# Side-chain swaps in a minibinder modelled against FlaF

The surface covered by the binder was a mostly helical stretch of FlaF, a flagellar biosynthesis regulator from Rhodobacterales. It combined nonpolar patches rich in leucine and isoleucine with charged and polar side chains and a proline-containing loop. The starting design, a 73-residue minibinder, met this surface with four helices and their adjoining loops.

Target sequence: MPTSTCRHLPLGEKKFNGAKLTIRTRALSAYSSYSAAASTQRGAEYETLGRITRSIRDSTRSGASFSSLAAALHENRRLWTILALDVSNDENPLPLELKKKIFILNSFVQKHTRRVLLHEASVAILLEINVSIMKGLREGR

Starting binder sequence: EEEEVDEDGYSSSELRLIRSAAASLAEHLSRPALDPEQEFELSLFGMKRKRAGGGDPKEILRRLLDNDDDDDQ

Modelled complex:
């Protein structure tokens, strides 16, 4: 049985309008931006890590309070603690080699964060670690 | 070789270890997923809360970060 070709697009196709995202283009772009990136687990991880990382960076700028830095660092420590606890779960499918590296990173994050809060170190390496992870998460989407 | 220390007092070998660990994890995370099961296997968190429940990963992450005080009691 030949399938009928009832899939032809009507003349409703609109040419792309560069100055204005058309309703068709806006919907497709919005889905690509929001649903693909935000609905995947790695997309959610990327957004969460990015928010925390920006909070740390913003809290080191001139005029920011120490309490804002402490709050941002606390949230980062919590994220890494939760991650380390999660890889201790047998249901976490990461290879054992990577689980060990997460433990190494978490141990360093906890130690370094304490030093930052004691004014003994800068946030730079914490930002570097988080950004490195974010690059992987972004590329995987 | 004599290891130089950075501004925060870490040796080159310590920083190399940390950077290498982060890079290895990032490389794993960068792989494209072909289906939802592979997406889970390539993710940071094994947040498959019992398959019967089917949690939303954004919601799970937000709750973990917002309400950890309850777990500490």
């Amino acid at each position: 049985m030949p399938t009928s070709t009832c899939r032809h697009l009507p003349l409703g196709e609109k040419k792309f309008n560069g100055a204005k995202l058309t309703i068709r283009t806006r919907a497709l772009s919005a889905y690509s931006s929001y649903s693909a990136a935000a609905s995947t687990q790695r997309g959610a991880e990327y957004e969460t890590l990015g928010r925390i990382t920006r909070s740390i960076r913003d809290s080191t700028r001139s005029g920011a309070s120490f309490s804002s830095l402490a709050a941002a660092l606390h949230e980062n420590r919590r994220l890494w603690t939760i991650l380390a606890l999660d890889v201790s779960n047998d249901e976490n499918p990461l290879p054992l080699e990577l689980k060990k590296k997460i433990f190494i990173l978490n141990s360093f994050v906890q130690k370094h964060t304490r030093r930052v809060l004691l004014h003994e170190a800068s946030v730079a390496i914490l930002l570097e670690i988080n950004v490195s992870i974010m690059k992987g998460l972004r590329e995987g989407r | 070789e004599e290891e130089e220390v950075d501004e925060d007092g870490y040796s080159s070998s310590e920083l190399r270890l940390i950077r290498s660990a982060a890079a290895s994890l990032a490389e794993h995370l960068s792989r494209p997923a072909l289906d939802p099961e592979q997406e889970f296997e390539l993710s940071l968190f094994g947040m498959k809360r019992k398959r019967a429940g089917g949690g939303d990963p954004k919601e799970i992450l937000r709750r973990l970060l917002d309400n950890d005080d309850d777990d500490d009691q």

All structures and effects described here were computed, and none was measured in a binding experiment. Each variant carried one swap and was compared with the incumbent, the best design up to that point.

## Binder helix 3

The swap M47N replaced a helix 3 methionine that rested against target Gln41. The predicted effect was neutral, and the starting design remained the incumbent. Asn47 only grazed target Asp86 and the loop from Glu91 to Pro93, which suggested that neither side chain contributed much in this setting.

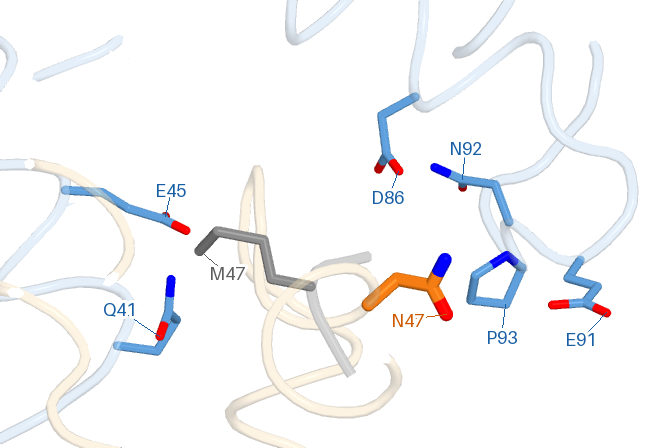
The M47N swap, with the old side chain in gray, the new one in orange and target Gln41, Glu45, Asp86, Glu91, Asn92 and Pro93 in blue. Throughout, dashed lines are the polar contacts of just the one model drawn; the discussion ignores those that don't recur across predictions.

In G46R, arginine replaced the neighboring glycine, whose backbone hydrogen-bonded to target Asp86. This variant had a negative predicted effect and was set aside. Arg46 made only glancing contact with target Asn92, the binder shifted, and binder Leu44 lost its backbone hydrogen bond to target Glu45 and its contact with target Leu83. The site probably had too little room for a long side chain, even one opposite in charge to Asp86.

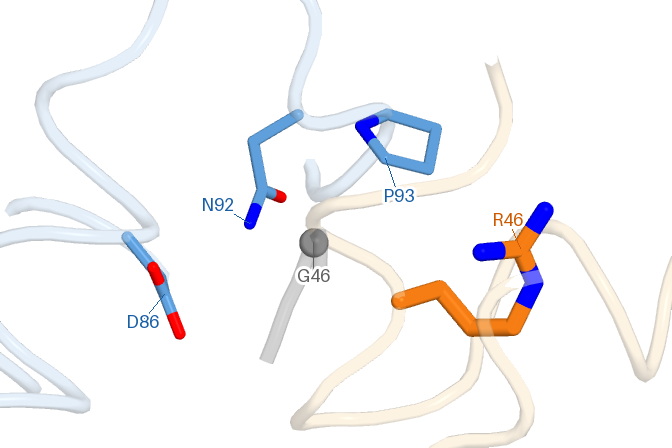
The G46R swap beside target Asp86, Asn92 and Pro93.

Binder Arg49, which had no lasting contact with the target, became tyrosine in R49Y. The predicted effect was positive, and the variant became the incumbent. Tyr49 lay against target Gln41 and Glu45 and hydrogen-bonded to the latter. Elsewhere, binder Glu39 gained contact with target Gln41, binder Ser43 formed a hydrogen bond to that same residue, and binder Met47 reached target Glu91. Tyrosine likely suited this polar patch by offering both a rigid packing surface and a hydroxyl for the carboxylate.

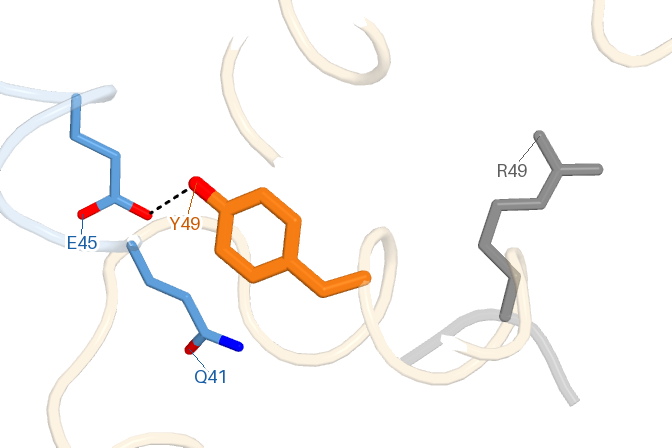
The R49Y swap with target Gln41 and Glu45, the old binder overlaid on the new pose.

K48Y placed another tyrosine next door, where binder Lys48 touched target Asp86. The prediction was essentially unchanged, so lysine stayed. Tyr48 contacted target Ile82 and Asp86 and hydrogen-bonded to the Ile82 backbone, while binder Glu41 parted from target Pro93. The gains and the loss may have offset each other.

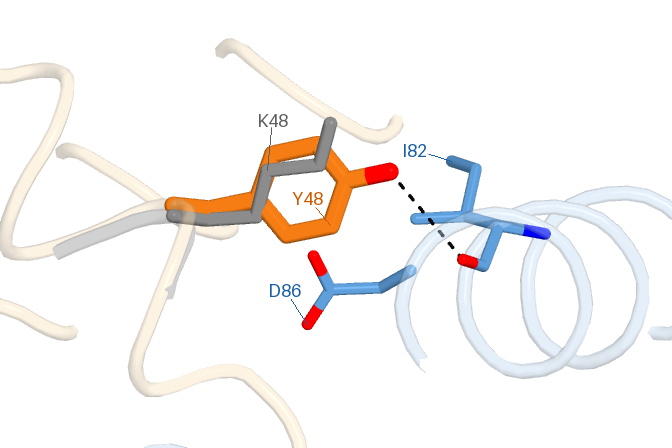
The K48Y swap next to target Ile82 and Asp86.

## Binder helices 2 and 4 and the central loop

At the end of binder helix 2, L42Q changed a leucine that leaned on target Arg42. Its predicted effect was neutral, and the swap was not retained. Gln42 scarcely reached Arg42, so close packing at this position appeared to matter little.

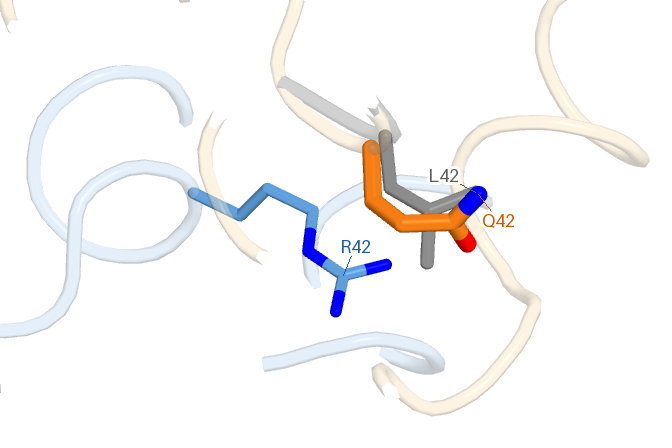
The L42Q swap and target Arg42.

Binder Leu44 sat in the central loop between helices 2 and 3, where it packed against target Glu45 and Leu83 and made a backbone hydrogen bond to Glu45. For L44Y, the predicted effect was strongly negative, and the incumbent stood. The binder shifted, and Tyr44 lay instead on target Asn92, Pro93 and Leu94. Binder Glu39 lost its contact with target Gln41 and its hydrogen bond to the backbone of target Arg42, and binder Phe40 left target Pro93. The larger, more polar ring probably could not fit where leucine had.

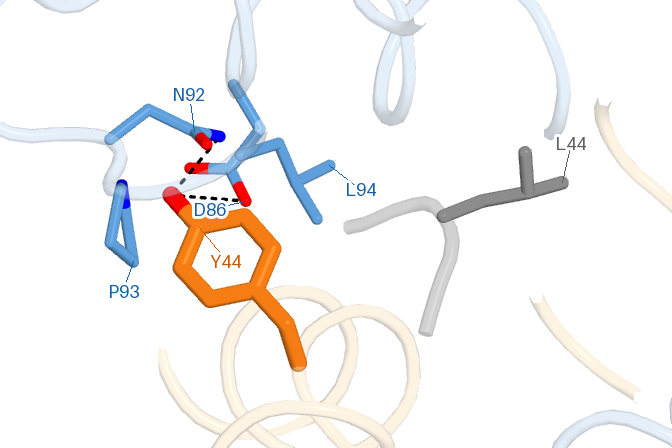
The L44Y swap with target Asp86, Asn92, Pro93 and Leu94, the old binder overlaid on the new pose.

P57E altered a proline near the start of binder helix 4 that touched target Gln41 and Ala44. A large negative effect was predicted, and proline was kept. Glu57 found no stable partner and the pose changed, with losses extending to helix 1, where binder His28 and Ser30 left target Leu94 and Gly136, respectively. The compact proline ring may have both seated the helix on the target and fixed the local backbone, roles a flexible, charged side chain would fill poorly.

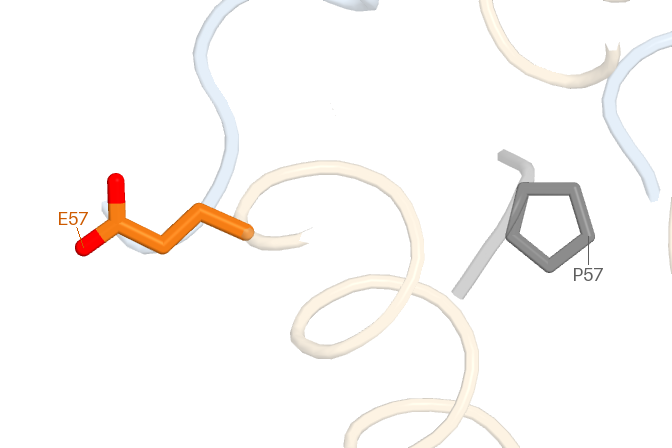
The P57E swap, with the old binder overlaid on the new pose and no target residue near enough to draw.

Farther along helix 4, L64K put lysine in place of a leucine resting on target Ile82. The predicted effect was negative, which left the incumbent in place. Lys64 still touched Ile82 and added a backbone hydrogen bond to target Arg78, and binder Phe45 gained contacts with target Gln41 and Asp86. However, the hydrogen bonds from binder Ser43 to target Gln41 and from binder Tyr49 to target Glu45 disappeared. That rearrangement, or the cost of a charge beside nonpolar Ile82, could account for the result.

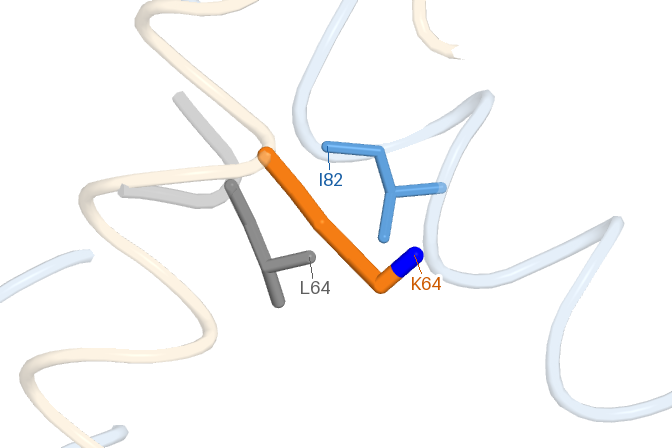
The L64K swap against target Ile82.

L44H returned to the binder's loop leucine and its contacts with target Glu45 and Leu83. The variant was dropped after a strongly negative predicted effect. His44 preserved the backbone hydrogen bond to Glu45 but not the packing, and as the binder moved, its Glu39 and Leu42 lost interactions with target Arg42. Taken with L44Y, this suggested that the site favored an aliphatic side chain over a flat ring bearing polar atoms.

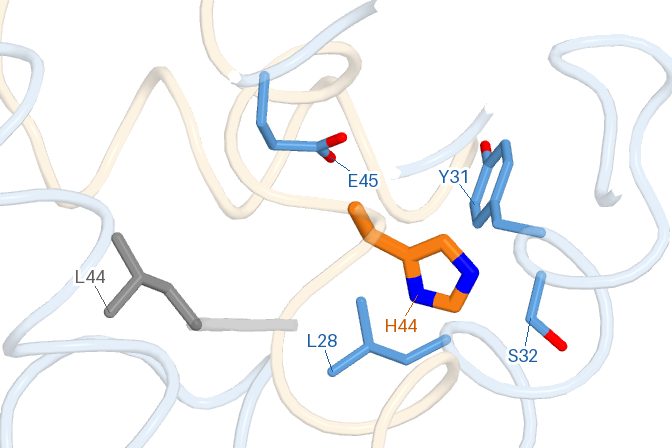
The L44H swap with target Leu28, Tyr31, Ser32 and Glu45, the old binder overlaid on the new pose.

D68E lengthened an acidic side chain in binder helix 4 that, in the incumbent, only brushed target Arg78. With a neutral predicted effect, it was not carried forward. Glu68 held no consistent contact, although binder Pro57 picked up target Ser39. The extra reach apparently offered nothing at this edge of the interface.

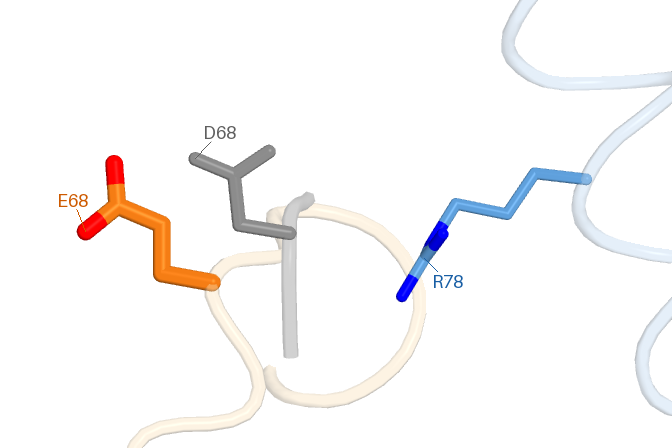
The D68E swap near target Arg78.

## Binder helix 3 and the end of helix 1

In the incumbent, binder Met47 lay against target Asp86, Glu91, Asn92 and Pro93. Shortening it to serine, M47S, had a positive predicted effect, and the new incumbent carried both M47S and R49Y. Ser47 hydrogen-bonded to target Asp86. Binder Phe40 moved from target Pro93 to Gln41, while binder Glu39 gave up its contact with target Gln41 and its hydrogen bond to the backbone of target Arg42. A short hydroxyl probably matched the Asp86 carboxylate better than methionine did. Polarity alone seemed insufficient, since asparagine had formed no such bond, although it was tried before Tyr49 was present.

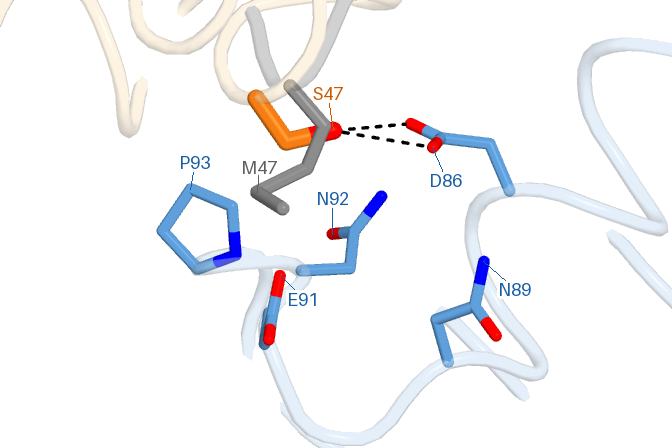
The M47S swap among target Asp86, Asn89, Glu91, Asn92 and Pro93.

Near the end of binder helix 1, L29V trimmed a leucine that covered target Gly136 and Leu137 and hydrogen-bonded through its backbone to target Arg42. No appreciable effect was predicted, and leucine remained. Val29 kept all of these interactions, so a smaller nonpolar group appeared adequate. Elsewhere, binder Leu44 gained contact with target Leu137, and binder Glu14 lost a salt bridge to target Lys111.

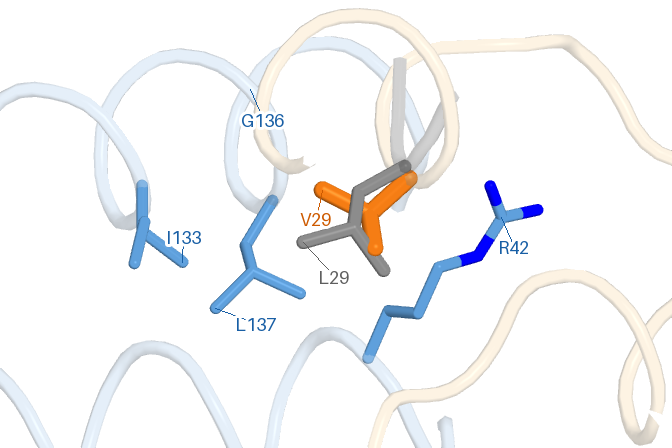
The L29V swap with target Arg42, Ile133, Gly136 and Leu137.

In the loop that followed, R31K exchanged a binder arginine whose backbone hydrogen-bonded to target Arg42. The predicted effect was neutral, and the incumbent was unchanged. Lys31 made the same bond, as might be expected of an interaction that did not use the binder's side chain.

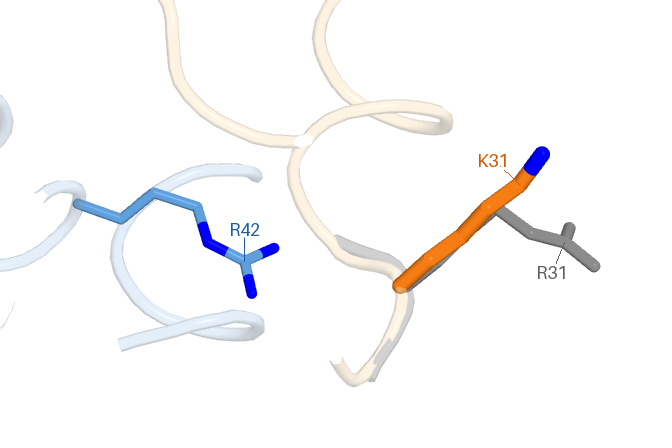
The R31K swap beside target Arg42.

L29R introduced a charge at binder Leu29, which packed against target Gly136 and Leu137 and made a backbone hydrogen bond to target Arg42. Here the predicted effect was negative, and the swap was discarded. Arg29 kept the backbone bond and the Leu137 contact and formed a salt bridge with target Glu45, but it left Gly136 and pressed close to the positively charged Arg42. Binder Ala22 and Leu25 gained contacts, whereas binder Phe40, Leu42 and Leu44 lost packing against target Gln41, Arg42 and Leu83, respectively. Charge repulsion and the disturbed packing likely outweighed the salt bridge.

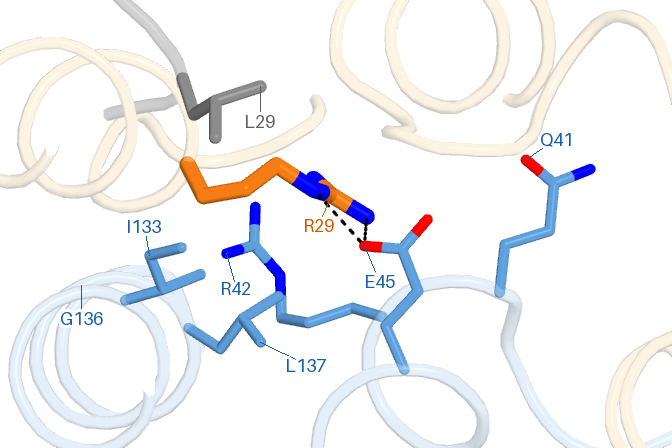
The L29R swap with target Gln41, Arg42, Glu45, Ile133, Gly136 and Leu137.

## The target helix around Glu45

L61I changed the branching of a leucine in binder helix 4 that sat on target Ala44 and Glu45. The swap was neutral in its predicted effect and was not adopted. Ile61 held both contacts and added target Thr48, while binder Leu44 reached target Leu137. Either aliphatic shape seemed to fit.

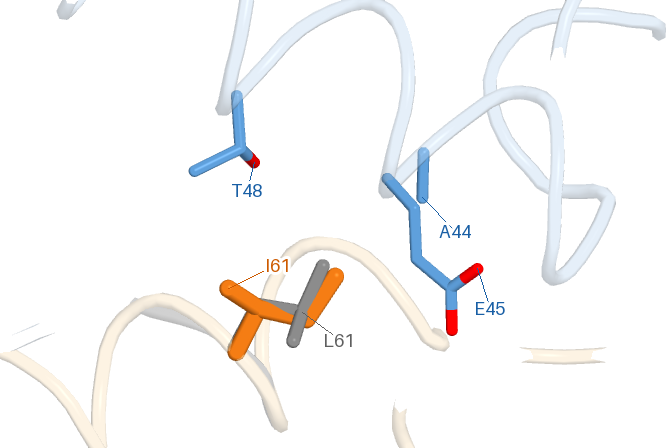
The L61I swap against target Ala44, Glu45 and Thr48.

In Y49E, glutamate replaced the binder tyrosine that packed against target Gln41 and Glu45 and hydrogen-bonded to Glu45. The predicted effect was strongly negative, so tyrosine stayed. Glu49 had no persistent contact with the target. Despite some gains elsewhere, binder Ser43 lost its hydrogen bond to target Gln41, binder Lys48 its packing against target Asp86, and binder Leu64 its backbone bond to target Arg78. Like the original arginine, glutamate lacked the ring and hydroxyl that appeared to suit this site, and it was probably also repelled by Glu45.

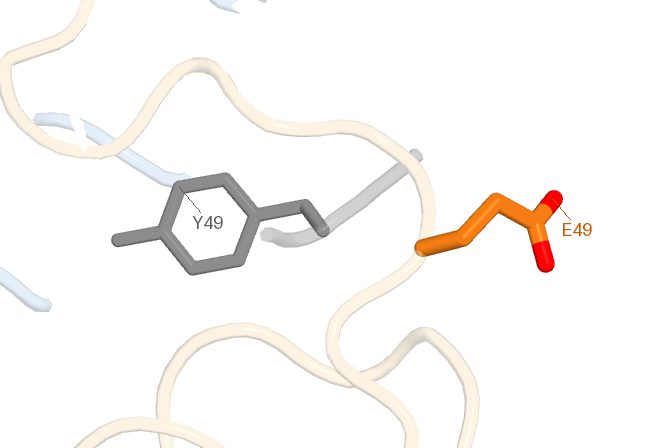
The Y49E swap, with the old binder overlaid on the new pose and no target residue close enough to show.

## The whole interface

The best design combined R49Y and M47S. It was predicted to be far better than the starting design, and its interface was modelled with confidence.

Final binder sequence: EEEEVDEDGYSSSELRLIRSAAASLAEHLSRPALDPEQEFELSLFGSKYKRAGGGDPKEILRRLLDNDDDDDQ

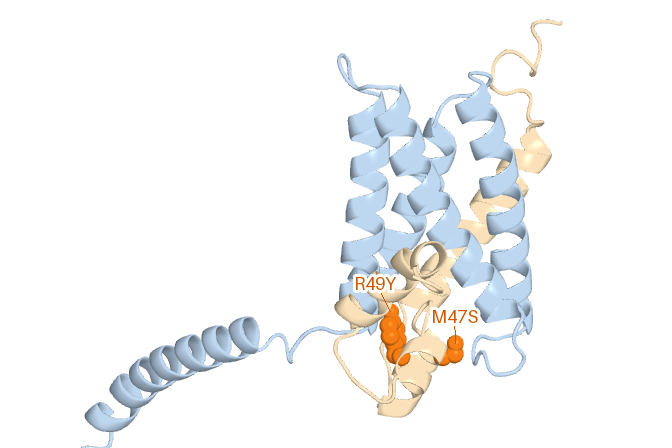
The final complex, with the target in pale blue, the binder in pale orange and the side chains that differ from the start as orange spheres.

Part of this interface was never varied. Binder Tyr10, Leu17, Ile18, Ala21 and Leu25 covered a nonpolar target surface that included Ile102, Ile104, Leu105, Phe108, Ile129 and Ile133, and binder Phe45 lay against target Leu79, Ile82 and Leu83. Their importance could be inferred only from these contacts.

Among the binder positions tested, the predictions favored tyrosine at 49 against target Gln41 and Glu45, and a small hydroxyl at 47 for target Asp86. They also favored keeping leucine at 44, glycine at 46, proline at 57 and leucine at 64, with aliphatic side chains at 29 and 61. Positions 31, 42, 48 and 68 tolerated the one alternative tried at each. The predictions weighed against arginine at 29 or 46 and lysine at 64, and most heavily against polar rings at 44 and glutamate at 49 or 57.